# Substitutions in a minibinder against the putative HAD-hydrolase YfnB

Our target is the putative HAD-hydrolase YfnB, from Bacillota.

Target sequence: MITTILWDVDATLLDFLAAEKAAIKKLFQEFDLGECTDEMIRRYSKINRSYWEQLECGELTKPEVLVGRFREFFETEGICSDVAEAFNERYQLCLGDTIVFRDDSYKIVKYLRGKVKQYVVSNGTVVAQEKKLRLSGLGELMDGIFLSEALGVEKPNVEFFERMFETIGPVEKDQVLIVGDSLTSDIRGGNNAGIKTCWYNPDHKERYADVKIDYEIADLHEIYDIIGTGEWE

Starting binder sequence: SSHKPAVRYLLNRARELLEEAEKIGSPKLEGVIEVLRKAISILEEILAKEEATIEDFKTIMHIALQLLKYNPKVMEEIAKQ

In silico complex, binder last:
Amino acid sequence: MITTILWDVDATLLDFLAAEKAAIKKLFQEFDLGECTDEMIRRYSKINRSYWEQLECGELTKPEVLVGRFREFFETEGICSDVAEAFNERYQLCLGDTIVFRDDSYKIVKYLRGKVKQYVVSNGTVVAQEKKLRLSGLGELMDGIFLSEALGVEKPNVEFFERMFETIGPVEKDQVLIVGDSLTSDIRGGNNAGIKTCWYNPDHKERYADVKIDYEIADLHEIYDIIGTGEWE
Amino acid sequence: SSHKPAVRYLLNRARELLEEAEKIGSPKLEGVIEVLRKAISILEEILAKEEATIEDFKTIMHIALQLLKYNPKVMEEIAKQ
Repeated sequence: MITTILWDVDATLLDFLAAEKAAIKKLFQEFDLGECTDEMIRRYSKINRSYWEQLECGELTKPEVLVGRFREFFETEGICSDVAEAFNERYQLCLGDTIVFRDDSYKIVKYLRGKVKQYVVSNGTVVAQEKKLRLSGLGELMDGIFLSEALGVEKPNVEFFERMFETIGPVEKDQVLIVGDSLTSDIRGGNNAGIKTCWYNPDHKERYADVKIDYEIADLHEIYDIIGTGEWE
Repeated sequence: SSHKPAVRYLLNRARELLEEAEKIGSPKLEGVIEVLRKAISILEEILAKEEATIEDFKTIMHIALQLLKYNPKVMEEIAKQ
């Protein structure tokens, strides 16, 4: 039935918040910016989410998101925002230093290898995602990796998926499943592309966007039931 | 211009790997060294462009995947065979 899985990485296969927290705390020390509290990181995370949502709506470009989120964060915290560009450059390199798998996702991806085609689909940068995928070992398990920075267009834009399909060749769209945590990026992107959608919602968030969700899961092991390999228990 | 941070990162990775391969100095790594030198040359050409084409982005991704294969541990194993 499902023969192809498109995986989002951050907040789906890997714990993005753990990596975010570790990277920002390290870089506050490296840039001599003073104390970096958990509350400050929570405020950054909200700013970061807002910037990525603006990118998804076509209101901001990726370069504007990457630096602008830190410029706003630093201004809000009373820190000189002149370092925002340099900070982001280091941040891209540091995000890959903390590898925490969601729901034992490494084993899930490894088990599915050779059973279905598996691709990464991400709006993240080549720098951050290459490092994450290399150090986690997930990259070598994938049949392909599609990053918006290299494609020149972002999820949820249908053109992201059109360019991806041009590369992987013809596939029956009703046999393709996108799995991700973001309704406005992954699920809307899947709707736009005409493929099956799986919302990874471990925190049981309420639906916050007008999208078609074919499957909703709270644990990545539930993928086995969707693709017909539900014998894993 | 949006391509340049990614290309600079991959160039640094490729140059580091080439340096490691040359330091090992095994004739069994000649193929790896040729692949790395070609990748560096291609990335340098793409970096010089003001705008990357769709074909340039495909090439960047292909090289990124190649570099995942040629880590120093793999190169040492090739040299020992």

Every structure and outcome here is a computed prediction, and none has been measured in an experiment.

## 1. A6->I

The A6->I variant is predicted to be a worse binder than the running best, which for now is the starting design. A6, on the binder's first helix, rests against the target's V126. With isoleucine there, the binder cannot be placed on the target with confidence, so we have no new contacts to inspect. A branched side chain may simply need too much room. We keep alanine.

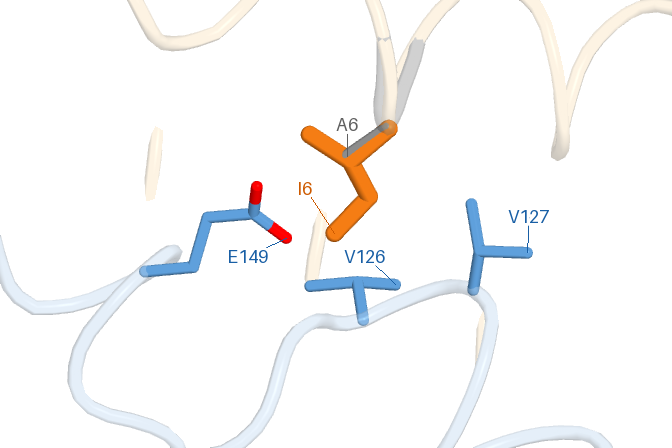
A6->I laid onto the earlier pose, with the old side chain in gray, the new one in orange, and target residues V126, V127 and E149 in blue. Throughout, dashed lines are the polar contacts of just the one model drawn; the discussion ignores those that don't recur across predictions.

## 2. M61->N

The M61->N variant is a keeper, predicted to bind the target better. We are now on the binder's third helix, where methionine lies against the target's I145 and A150. Asparagine instead touches the target's F146 and hydrogen-bonds to the backbone of I145 and L147, all in a strand. An amide can both donate and accept hydrogen bonds, which probably suits exposed strand backbone.

Elsewhere, binder A6 picks up target E149 and binder F57 picks up target L151 and G152, while binder Y9 leaves target L93. This becomes the running best.

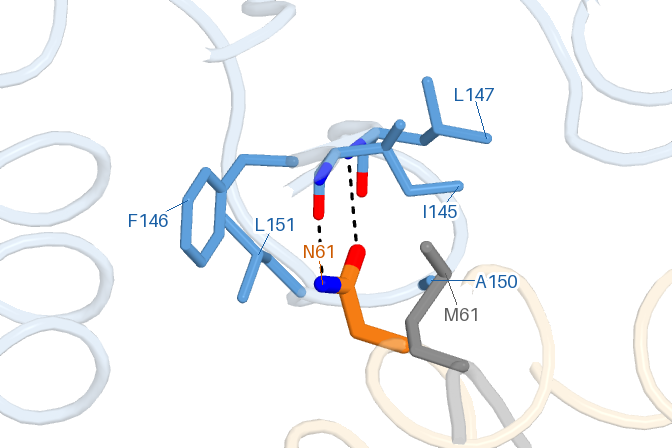
M61->N beside target residues I145, F146, L147, A150 and L151.

## 3. I54->T

Under I54->T, interaction with the target is expected to be essentially unaffected. Isoleucine, earlier on the third helix, leans on the target's R163, and the smaller, more polar threonine only grazes it. That contact seems to contribute little, and I54 stays.

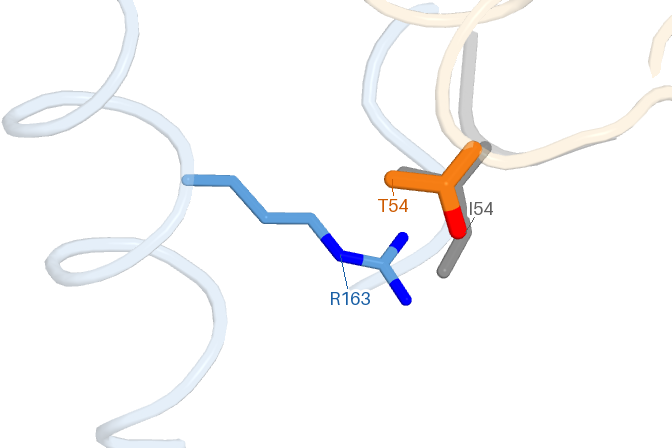
I54->T beside target residue R163.

## 4. A6->E

As a result of A6->E, predicted affinity decreases sharply. In the running best, alanine sits against the target's V126 and E149, and with glutamate no reliable binding arrangement emerges. A negative charge near E149 could be unwelcome, but recall that uncharged isoleucine also does badly here. The likely common problem is size, perhaps compounded by charge.

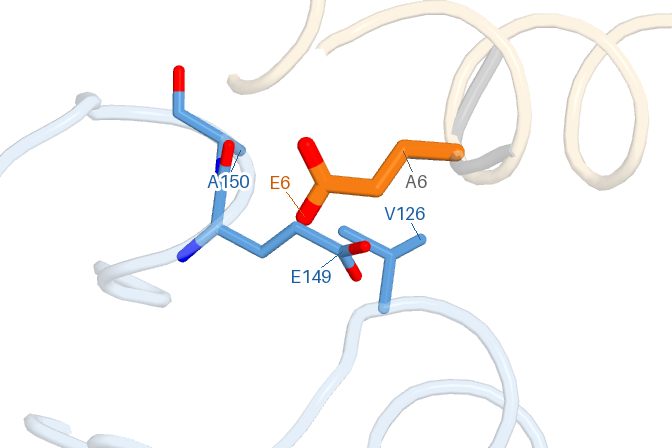
A6->E laid onto the earlier pose, with target residues V126, E149 and A150.

## 5. F57->V

The computed effect of F57->V on affinity is strongly detrimental. From the third helix, phenylalanine covers the target's A150, L151 and G152, where a helix runs into a loop. Valine makes no lasting contact with the target, and the binder adopts a different pose. We can infer that this position needs a side chain long enough to reach that patch.

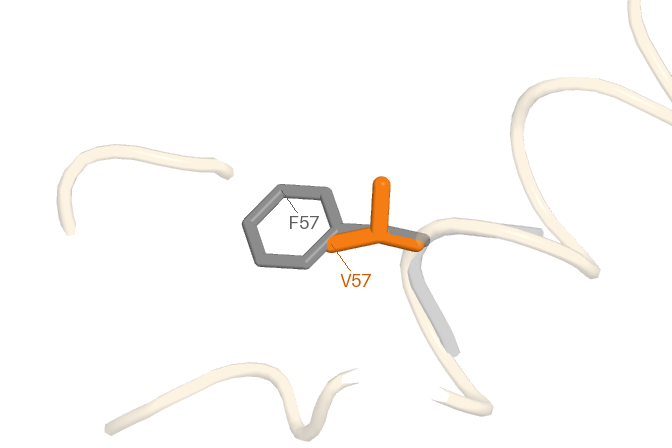
F57->V, with the old binder laid onto the new pose and no target residue near enough to draw.

## 6. N61->I

Should N61->I be adopted, we predict that the target will be held far more weakly. Asparagine's hydrogen bonds to the backbone of target I145 and L147 give way to nonpolar contacts with target V126, L147 and A150. Isoleucine's side chain has nothing to offer the strand's polar groups, which may explain the loss.

The change also spreads. Binder A6 loses target E149, binder L10 loses target V126, and binder F57 trades target L151 for E149. We stay with asparagine.

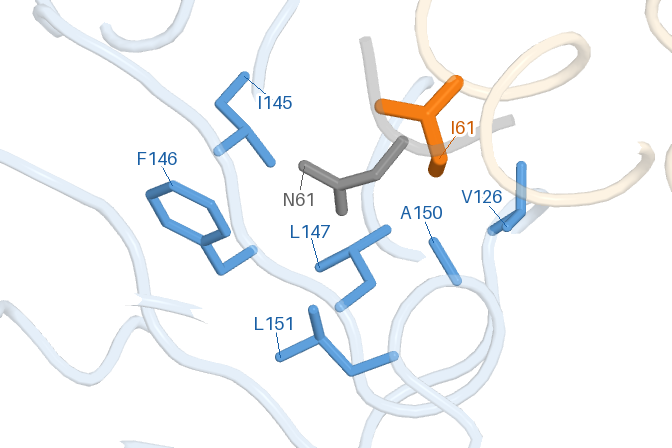
N61->I among target residues V126, I145, F146, L147, A150 and L151.

## 7. F57->Y

The F57->Y variant is modelled as about as good a binder as the running best. Both rings lie over the target's A150, L151 and G152. Tyrosine keeps the reach of phenylalanine, and its hydroxyl finds no evident partner, so F57 remains in place.

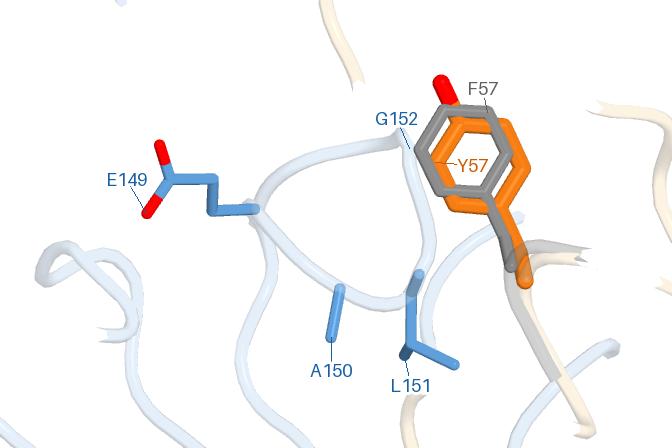
F57->Y beside target residues E149, A150, L151 and G152.

## 8. F57->R

The F57->R variant is one to keep, with better predicted binding. Arginine preserves the ring's contacts with the target's A150, L151 and G152, and adds a hydrogen bond to the backbone of target E149. Notice that although E149 is acidic, the modelled bond goes to its main chain. Arginine's long stem apparently does the ring's job while its tip supplies a polar anchor. The running best now carries M61->N/F57->R.

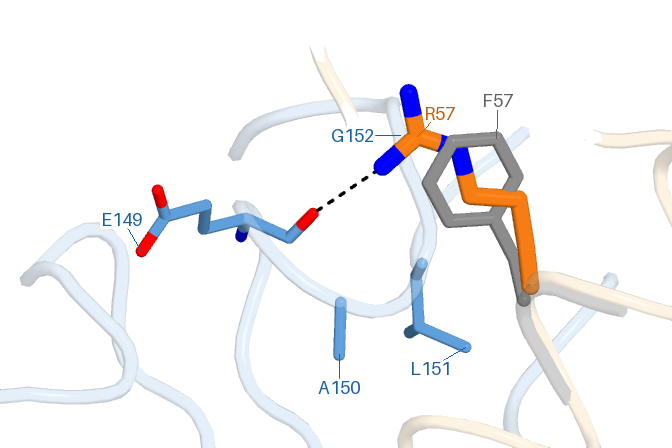
F57->R beside target residues E149, A150, L151 and G152.

## 9. I54->Y

With I54->Y, the predicted interaction is neither favoured nor disfavoured. Tyrosine keeps isoleucine's contact with the target's R163, and also touches and hydrogen-bonds to target E166. Why no benefit? The contacts don't tell us, though a bond at the rim of an interface may merely replace one to water. We retain I54.

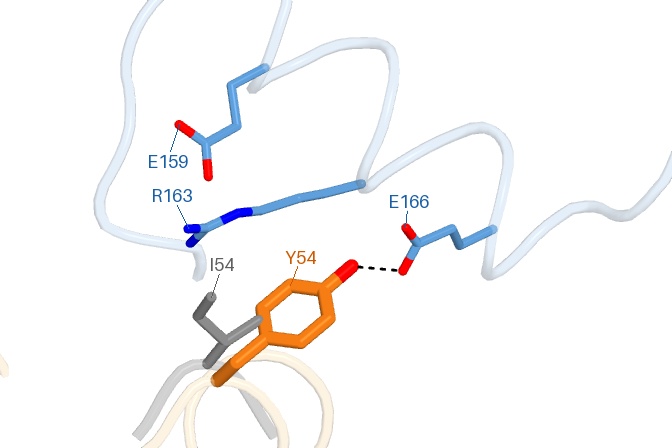
I54->Y near target residues E159, R163 and E166.

## 10. L65->F

As a result of L65->F, computed affinity increases. Leucine, one helical turn beyond the binder's N61, touches the target's G144 and I145. Phenylalanine keeps both and extends over M142 and D143, in the target loop leading into that strand. The binder's K69 loses a hydrogen bond to the backbone of target M142, but the broad, flat ring seems to more than compensate. Our running best becomes M61->N/F57->R/L65->F.

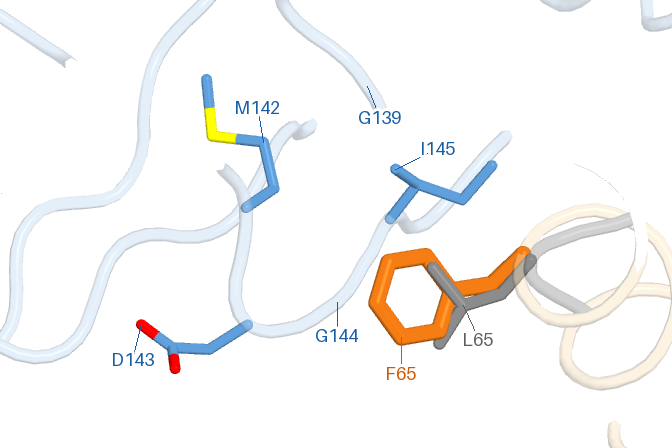
L65->F beside target residues G139, M142, D143, G144 and I145.

## 11. R57->Y

The expected effect of R57->Y on affinity is detrimental. Tyrosine still meets the target's L151 and G152, but gives up arginine's contact with target A150 and its hydrogen bond to the E149 backbone. This agrees with what we have seen: tyrosine matches phenylalanine, and arginine beats both, plausibly through that bond. R57 stays.

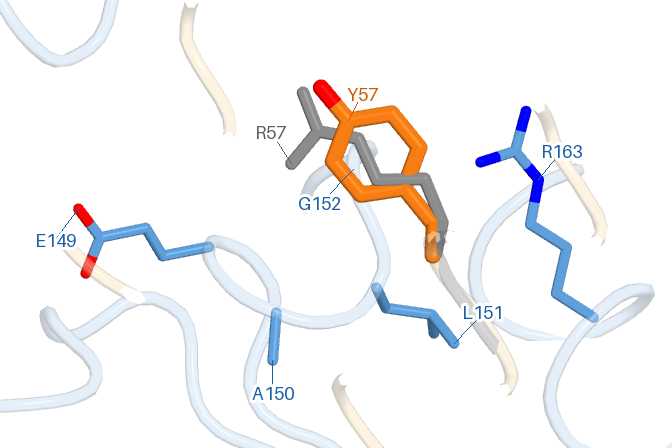
R57->Y among target residues E149, A150, L151, G152 and R163.

## 12. R8->E

Should R8->E be adopted, the target is predicted to be held about equally tightly. Position 8 is on the binder's first helix, and neither side chain makes a persistent contact with the target. That is presumably why even a charge reversal goes unnoticed. We leave R8 alone.

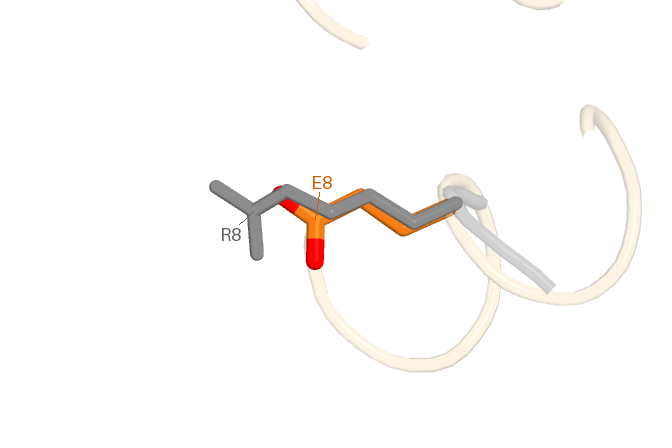
R8->E, with no target residue close enough to be shown.

## 13. N61->M

The N61->M variant is computed to be a worse binder than the running best. Restoring methionine gives plenty of contact, along the target's I145, F146, L147, A150 and L151, but removes the hydrogen bonds to the strand backbone. Meanwhile, binder Y9 gains a hydrogen bond to target R134, and binder I60 parts from target A150. As with isoleucine, nonpolar packing appears to be a poor exchange for backbone pairing, so we keep N61.

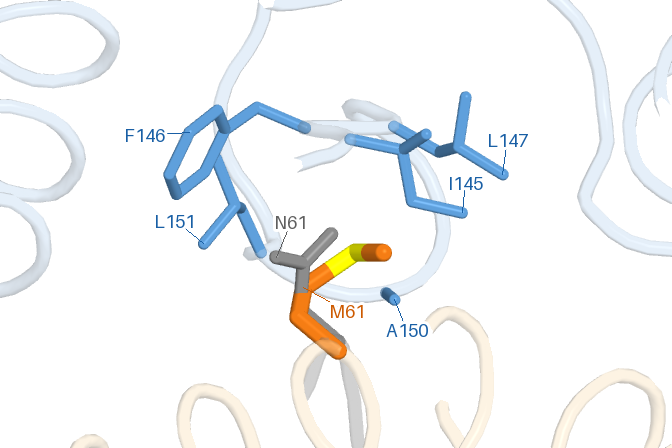
N61->M beside target residues I145, F146, L147, A150 and L151.

## 14. K58->L

The K58->L variant brings no real gain or loss in predicted binding. Lysine, on the third helix, forms a salt bridge with the target's E166, whereas leucine rests against target R163. Either the two interactions are worth about the same or neither matters much. K58 is retained.

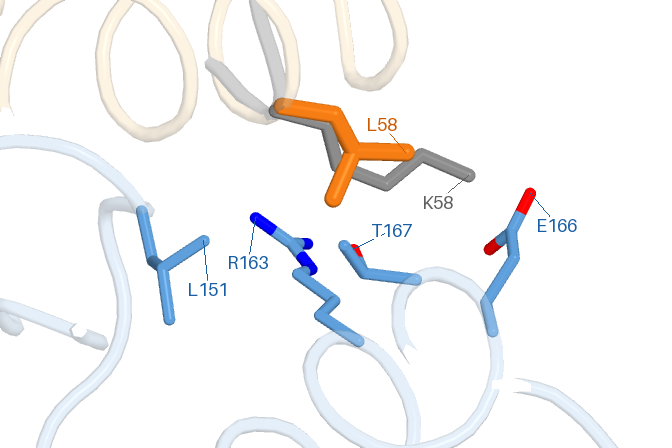
K58->L near target residues L151, R163, E166 and T167.

## 15. L10->W

Under L10->W, interaction with the target is predicted to be strongly disfavoured. Leucine, a turn from A6 on the binder's first helix, touches the target's V126. Tryptophan touches V126 and also target E130, but binder A6 loses its own contact with V126. The bulky indole may wedge the helix away from a surface that it needs to approach closely. We keep leucine.

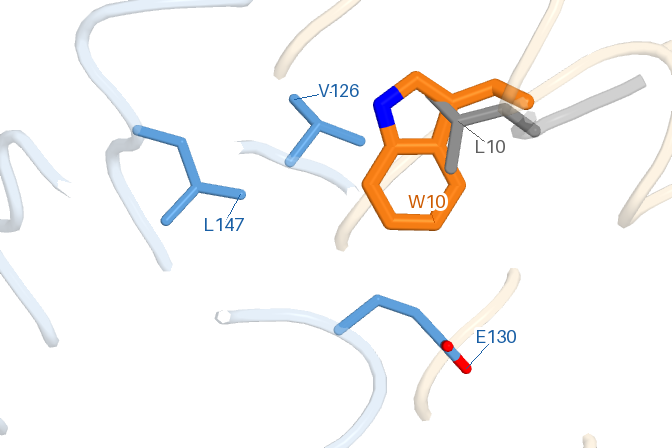
L10->W beside target residues V126, E130 and L147.

## What this target wants from a binder

The best design overall carries M61->N/F57->R/L65->F. It is predicted to bind far better than the starting design, and its interface is modelled with confidence.

Final binder sequence: SSHKPAVRYLLNRARELLEEAEKIGSPKLEGVIEVLRKAISILEEILAKEEATIEDRKTINHIAFQLLKYNPKVMEEIAKQ

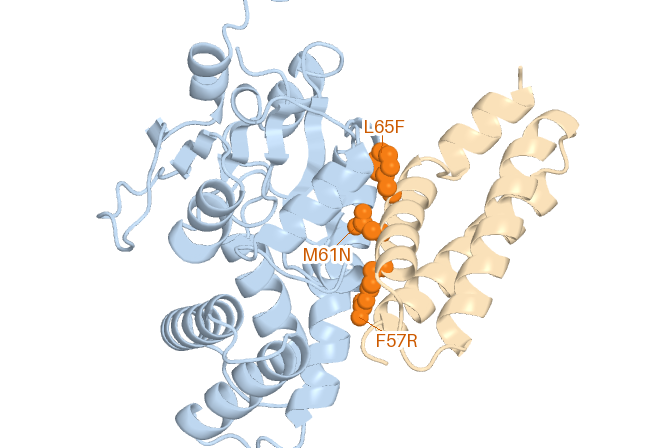
The whole final complex, with the target in pale blue, the binder in pale orange, and the side chains of M61->N/F57->R/L65->F as orange spheres.

So what should we take away? On the binder's third helix, the predictions favour side chains that engage the target's stretch from M142 to G152. Position 61 does best with asparagine, whose amide pairs with the backbone of target I145 and L147. Position 57 needs reach across target A150 to G152: an aromatic ring serves, and arginine, bonding to the E149 backbone, serves better. At position 65, phenylalanine spreading over target M142 to I145 is preferred to leucine.

On the first helix, the predictions favour a close fit against target V126, with a small alanine at position 6 and a moderately sized leucine at position 10. The binder's Y9, R13 and L68 also meet the target around E130, and its I60 touches target A150, but no variant tests them. Binder positions 8, 54 and 58 tolerate the substitutions tried without benefiting from them.

Finally, the predictions argue against extra bulk at binder positions 6 and 10, an acidic residue at 6, a short side chain at 57, and a nonpolar replacement for the amide at 61.